A binder for this site on the DNA repair protein RadC, from Eubacteriales, faced a problem of mixed chemistry. The target's helices presented a patch of leucine, isoleucine, valine, phenylalanine and methionine, bordered by charged side chains and exposed backbone. Covering such a patch displaces water from the polar border too, which is costly unless those groups find new partners.

The target sequence was: MGVHRNCCREGGMNMKIISYNLELDEERKPMLVKDFMCDYNVMHPDPESIYKMMSEVFHADRLAEERAWLISMNTKLEPKGIFEVSHGKINQSLIGIQEIFTRLLLSGGNHFVIVHNHPSGNPIPSNADYEITNRLIEAGKVMDIKLEDHIVIGDNSHPYFSMREHEPNIFS

The starting binder, an 80-residue minibinder, was: DDDDDDDDDLDEDEFDDLSQRLKDSDVSQLVLAMLRLLGQLFSDQDISKEQAKQLAKQLFKLKKQIRKAQRKRLREDEDE

Predicted structure:
């Protein structure tokens, strides 16, 4: 059962931010289940807009442990769903790639963004963060589902690091 | 290790049979089949260039089937 949250509302354009879990149905087939949803003004696909949404809705700038999220998007770069994913598995194994693409395929995503946080407050990516980014780009080329950015969230002094902004050639 | 150069790839007949059985499957079953192939392509085990090409071809075909099934479901929801 999903939980509705009131996150931010203004009179302009409205959208829904939907967080999903992946569960098994009675035949043990994977299905998407809404975790919660909230009304939101608008999230643009640029890093600052994504940072604001992730901070306001998921509190990503103030979590005590590292977490990672997948933002599944349509061809217009509008969000179709947001999934918490295992950060360690993304960095270390095939399971991270399968975890990402299961959710993209089930949600009908054509583009995606990966977000994770550094509880230290320092958003500079590690070498391992770049390694998984390159692997996701390669898998995305095979699957024709494009990784648009990998964003690391820090603290109020250093809000985020967008890999696309700093290394645009790996995302071309 | 003895590498069988005589085509360890799934031939087109084997893949077409799998695709036929999956045409009547819901989106979740297609996704499961897709994940199995993706795991073979990105496994820790070495695979040949020919195996990688065949897996990528099969993945592309399955993705098209998933997209077709998703579009059909959306049209049915809109045509009330």

All structures and outcomes described here were predicted by a model, and none was measured.

Helix 2 of the binder laid Val31, Met34, Leu35, Leu38, Leu41 and Phe42 across the patch, while its helix 3 reached the border through Lys63, Arg67 and Gln70. Each design was made by mutating the parent sequence, meaning the best binder up to that point, and was compared with it.

The first design carried Ser19Gln, at a helix 1 position with no stable contact to the target. Predicted affinity after the mutation was essentially unchanged, and the parent sequence was retained. The variant could not be placed reliably, leaving the glutamine's contacts unknown.

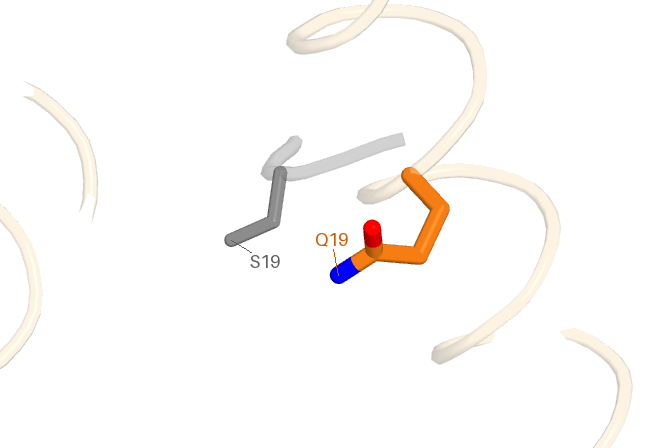
Ser19Gln is laid onto the parent's pose, old side chain gray and new orange, with no target residue (blue in close-ups) near enough to be drawn. In every panel, a dashed line is a polar contact in that particular model; the text follows the consensus of the predictions, so the two can differ.

Gln29Trp replaced a helix 2 glutamine that rested against target Lys29. Next to the parent sequence, this variant was predicted to bind worse, and it was dropped. No dependable pose emerged, but a bulky indole may have suited this polar edge less well than a flexible amide.

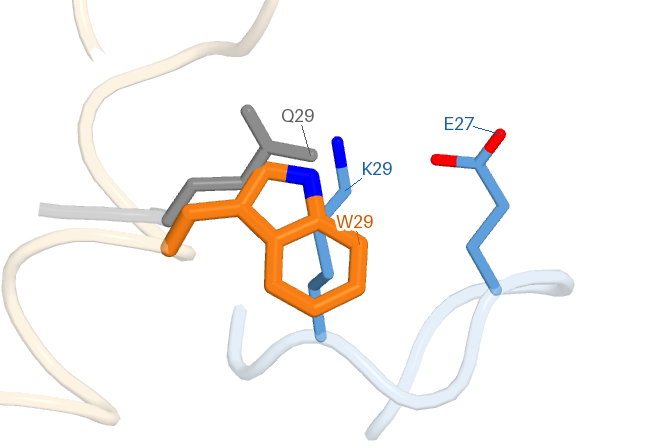
Gln29Trp is shown with target Glu27 and Lys29.

Phe60Arg changed a helix 3 residue that had no lasting contact with the target. The computed outcome for engagement was an improvement, and the mutation was carried forward. Arg60 only grazed target Val142, although the binder's Leu59 now packed against that valine. Arginine may have suited a partly exposed position better while letting its neighbour settle onto the patch.

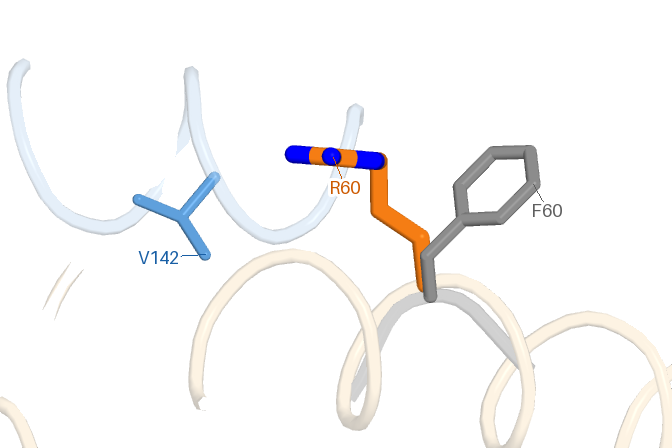
Phe60Arg is shown with target Val142.

Ser28Ala, Phe42His and Leu59Thr came together. In the parent sequence, Ser28 touched target Lys29 and hydrogen-bonded to the backbone of target Pro30, Phe42 lay against target Ile97, Glu138, Ala139 and Val142, and Leu59 covered target Val142 and Met143. Modelled affinity after these mutations was greatly reduced, and they were discarded. No reliable pose was obtained. Removing a hydrogen-bonding hydroxyl or making either hydrophobic contact more polar could have been responsible.

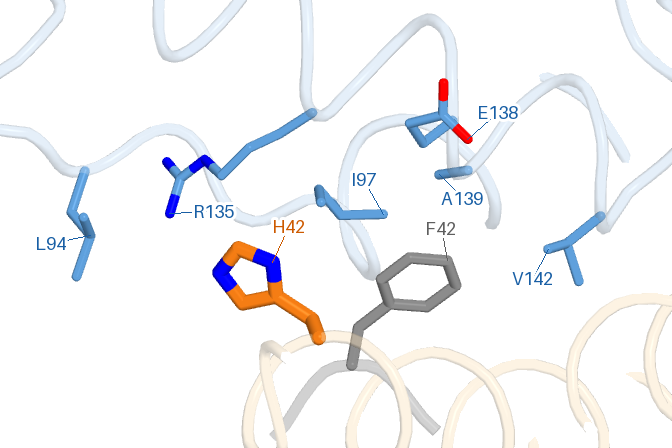
Phe42His is shown with target Leu94, Ile97, Arg135, Glu138, Ala139 and Val142.

The next design combined Leu32Phe, Phe42Tyr and Arg67Glu. Binder Leu32 had touched target Pro30, Phe42 had occupied the surface around target Ala139, and Arg67 had met target Gly108 and hydrogen-bonded to the backbone of target Gly109. Against the parent sequence, the variant was expected to bind far worse and was not kept. Its placement was uncertain. Glutamate's side chain cannot donate hydrogen bonds as arginine's does, but the added bulk at the other positions may also have mattered.

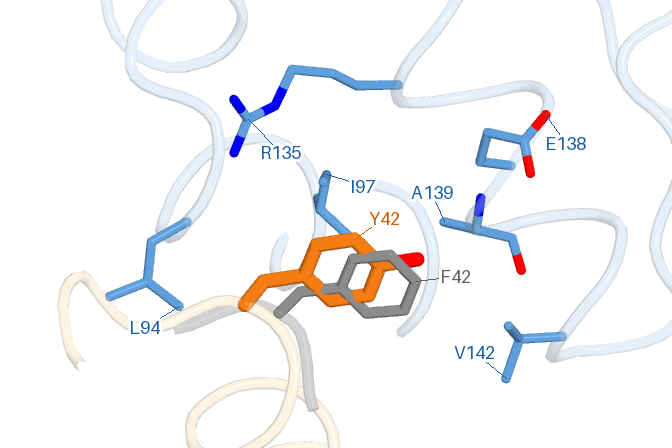
Phe42Tyr appears beside target Leu94, Ile97, Arg135, Glu138, Ala139 and Val142.

Phe42Met, Arg60Val and Gln70Tyr replaced the same phenylalanine, the arginine near target Val142, and a glutamine hydrogen-bonded to the backbone of target Leu105. The predicted outcome for engagement was a loss, so the parent sequence stood. Without a trustworthy pose, the removal of the ring could not be separated from the changes in helix 3.

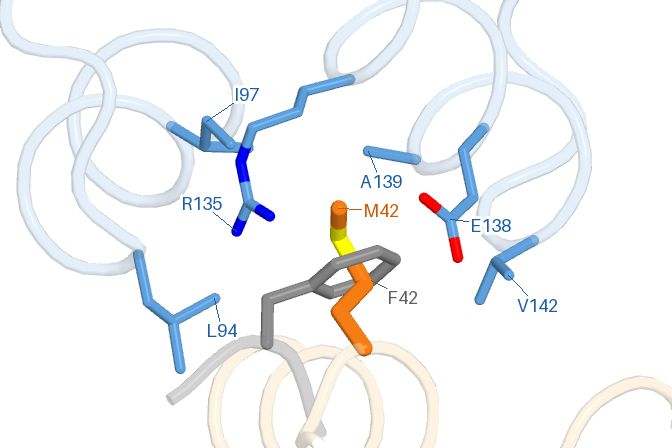
Phe42Met is shown with target Leu94, Ile97, Arg135, Glu138, Ala139 and Val142.

Val31Asp altered a helix 2 residue seated against target Thr102, Leu105 and Leu106. Computed affinity fell sharply, and valine was retained. The complex could not be modelled with confidence, but the likely cost was that of stripping water from a carboxylate beside leucines that offered nothing in exchange.

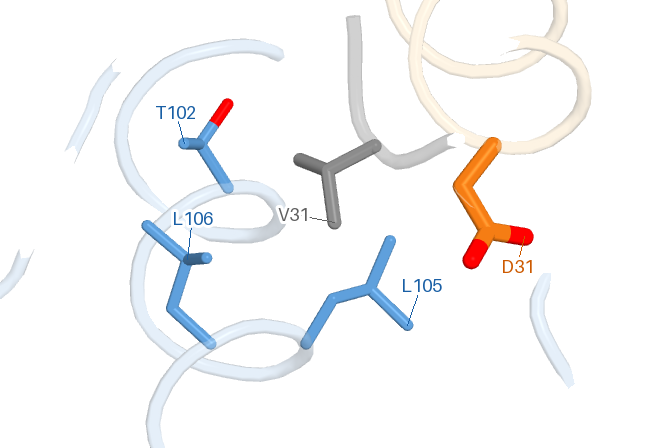
Val31Asp is shown with target Thr102, Leu105 and Leu106.

Arg60Ala shortened the side chain that brushed target Val142. Next to the parent sequence, the variant was predicted to bind worse, and arginine stayed. There was no reliable pose, and so marginal a contact did not explain the result. Arginine's length or charge probably contributed something beyond the mere removal of phenylalanine.

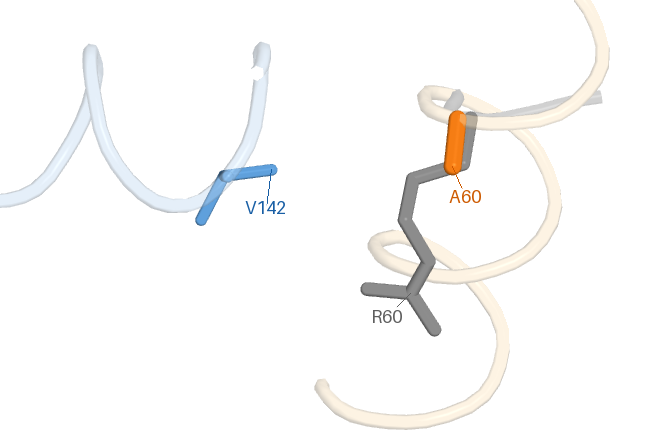
Arg60Ala is shown with target Val142.

Met34Ala trimmed a helix 2 side chain that lay on target Leu105 and Met143. The modelled outcome for engagement was a large improvement, and this design became the parent sequence. Ala34 scarcely reached target Leu105, but binder Arg60 now packed against target Val142 and hydrogen-bonded to the backbone of target Lys141 and Val142. Binder Leu38 and Phe42 lost contact with target Ile97 and Val142, respectively. The methionine may have crowded the interface, so that its removal allowed helix 3 to sit closer.

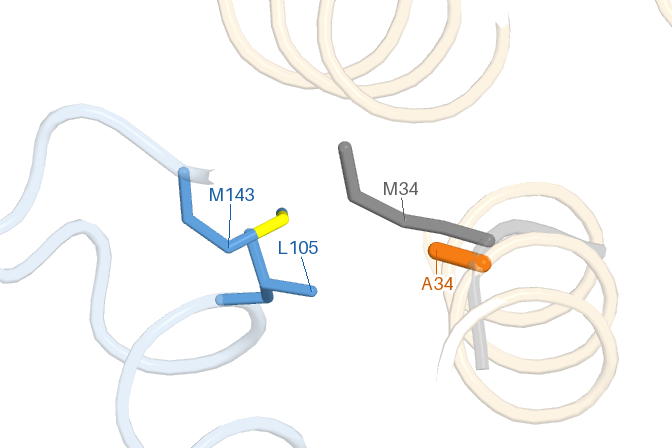
Met34Ala is shown with target Leu105 and Met143.

Val31Tyr put an aromatic ring where valine met target Thr102, Leu105 and Leu106. Predicted affinity after the mutation was much reduced, and it was rejected. Tyr31 still touched the leucines but not the threonine, and binder Ser28 lost its hydrogen bond to target Pro30. New contacts, from binder Phe42 to target Val142 and from binder Lys63 to target Leu105, evidently did not compensate. The ring was probably too large and displaced the start of helix 2.

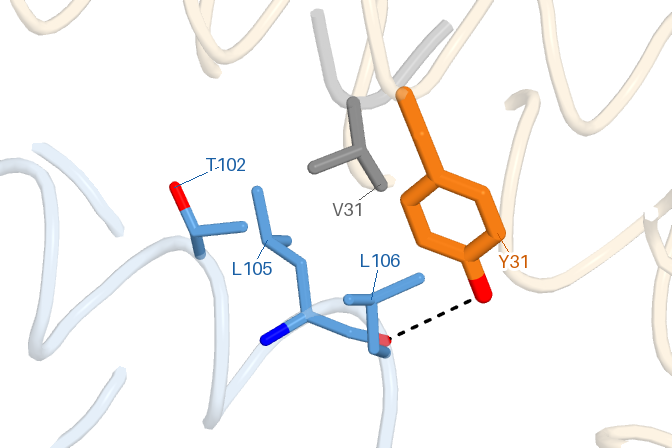
Val31Tyr appears beside target Thr102, Leu105 and Leu106.

Ser28Phe, Ala34Phe and Lys63Tyr were introduced together. Ser28 had bonded to the backbone of target Pro30, and Ala34 had lightly touched target Leu105. Lys63 had packed against target Met143 and Ile145, hydrogen-bonded to the backbone of target Met143 and Asp144, and formed a salt bridge with that aspartate. Relative to the parent sequence, the variant was expected to bind far worse and was set aside. It gave no credible pose; lost polar bonds and renewed crowding at position 34 were both plausible causes.

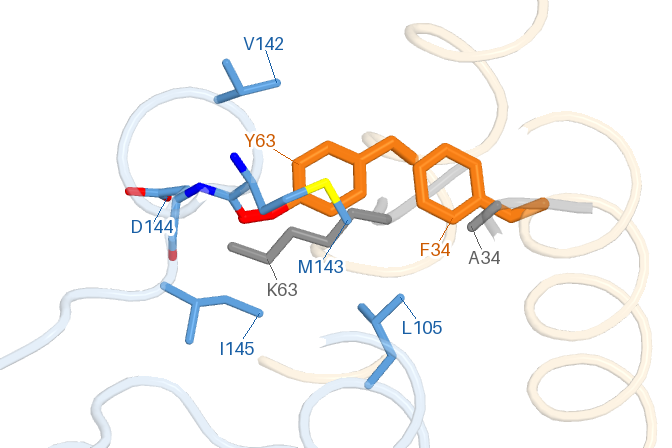
Lys63Tyr and Ala34Phe are shown with target Leu105, Val142, Met143, Asp144 and Ile145.

Another design joined Ser19Gln, Leu22Ser and Leu35Val. Neither helix 1 residue had a persistent target contact, whereas Leu35 lay on target Gln98 and Thr102 and made a backbone hydrogen bond to that glutamine. The computed outcome for engagement was an improvement, and all three mutations were kept. Val35 preserved the packing without the hydrogen bond, Gln19 and Ser22 made no steady contact, and binder Leu38 and Phe42 regained target Ile97 and Val142, respectively. The smaller valine may have seated helix 2 better, although its effect was not isolated.

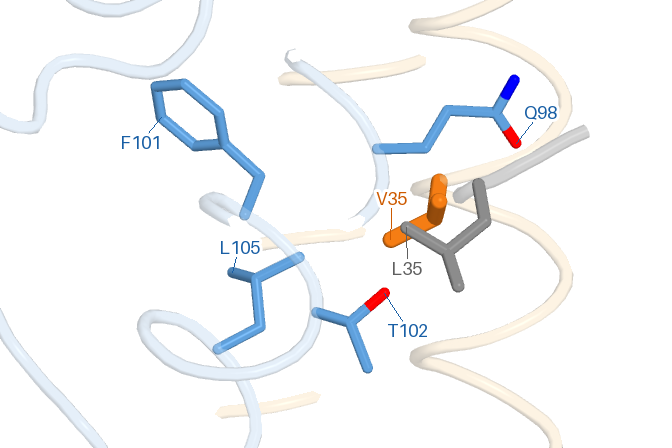
Leu35Val is shown with target Gln98, Phe101, Thr102 and Leu105.

Val31Trp, Phe42Met and Lys63Leu changed the valine beside target Leu105 and Leu106, the ring beside target Ala139, and the lysine paired with target Asp144. Modelled affinity dropped steeply, and the parent sequence was retained. No pose could be trusted. Tryptophan may have crowded its site as tyrosine appeared to, and leucine could not form the salt bridge, but the separate costs were unknown.

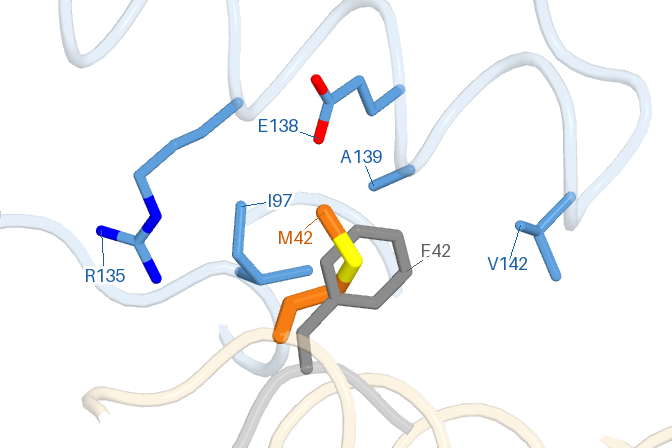
Phe42Met is shown with target Ile97, Arg135, Glu138, Ala139 and Val142.

Val31Asn, Val35Asn and Lys63Gly replaced the valines lying along the target helix from Gln98 to Leu106, together with the same lysine. Next to the parent sequence, this variant was predicted to bind far worse, and it was discarded. Its binding geometry was unresolved. Polar amides probably fitted the hydrophobic face poorly, while glycine removed the lysine's charge and may have loosened helix 3.

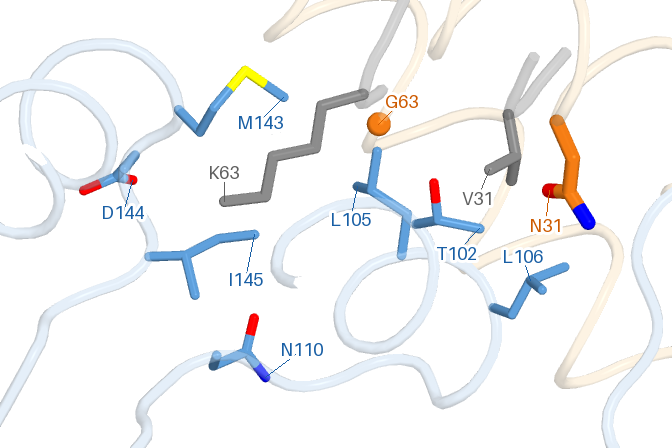
Val31Asn and Lys63Gly are laid onto the parent's pose, with target Thr102, Leu105, Leu106, Asn110, Met143, Asp144 and Ile145.

Asp11Glu, Leu59Ile and Asp77Leu followed. Leu59 had covered target Val142 and Met143, while the aspartates, in a loop and in helix 3, had no stable target contact. The predicted outcome for engagement was an improvement, and the design became the parent sequence. Ile59 kept the same partners, Glu11 just reached target Lys80, and Leu77 made no lasting contact. The pose shifted, however, bringing binder Leu18 against target Tyr20, Lys80 and Ser107. This recruitment of helix 1 may have explained the gain, which could not be assigned to any one mutation.

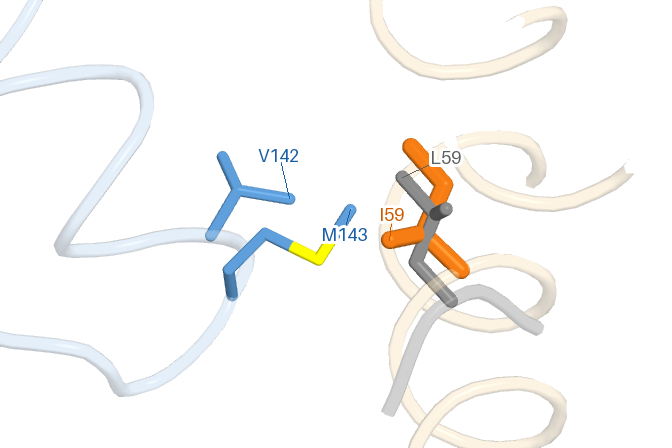
Leu59Ile is shown with target Val142 and Met143.

Lys23Gly, Phe42Met and Ile59Met were then combined. Lys23, in a binder loop, had formed a salt bridge with target Glu26 and touched target Met31. Phe42 had added a backbone hydrogen bond with target Arg135 to its packing, and Ile59 had rested on target Val142 and Met143. Computed affinity after the mutations was greatly reduced, and they were not kept. Gly23 had no stable contact, Met42 gained target Leu94 but lost Val142 and Arg135, and Met59 held only target Met143. Binder Val35 gained a backbone hydrogen bond to target Gln98, but binder Leu18 lost its packing. Weaker anchoring of helix 1 and poorer coverage of target Val142 probably both contributed.

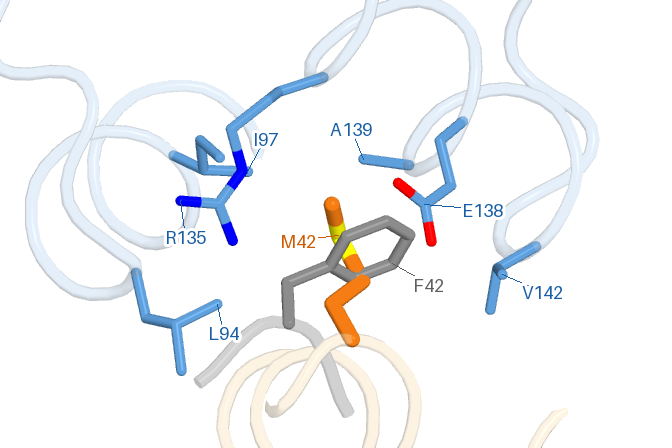
Phe42Met appears beside target Leu94, Ile97, Arg135, Glu138, Ala139 and Val142.

The best design overall carried Asp11Glu, Ser19Gln, Leu22Ser, Met34Ala, Leu35Val, Leu59Ile, Phe60Arg and Asp77Leu. It was predicted to bind far better than the starting binder, through a confidently modelled interface.

Its sequence was: DDDDDDDDDLEEDEFDDLQQRSKDSDVSQLVLAAVRLLGQLFSDQDISKEQAKQLAKQIRKLKKQIRKAQRKRLRELEDE

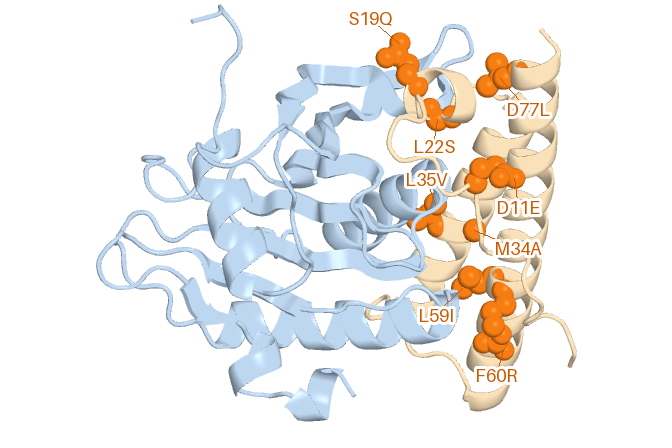
The whole final complex is shown with the target pale blue, the binder pale orange and the side chains that differ from the start as orange spheres.

Taken together, the predictions favored a hydrophobic face on binder helix 2 with carefully limited bulk: valine at 31, alanine at 34 and, on less direct evidence, valine at 35. Binder Leu38, Leu41, Phe42 and Ile59 covered the rest of the patch, around target Ile97, Val142 and Met143. Every design that replaced Phe42 fared worse, although each also carried other mutations.

At the border, the favored binder used Ser28, Lys63, Arg67 and Gln70 to hydrogen-bond to the target backbone, paired Lys63 and Lys23 with target Asp144 and Glu26, and held arginine at 60. Its helix 1 extended the interface onto the target's strands through Leu18 and through Gln19 and Ser22, which in the final model bonded to the backbone of target Lys34 and Leu32. The predictions disfavored aspartate or a large ring at binder position 31, tryptophan at 29 and alanine at 60, as well as the combinations that removed Ser28 or Lys63 or made the hydrophobic face polar.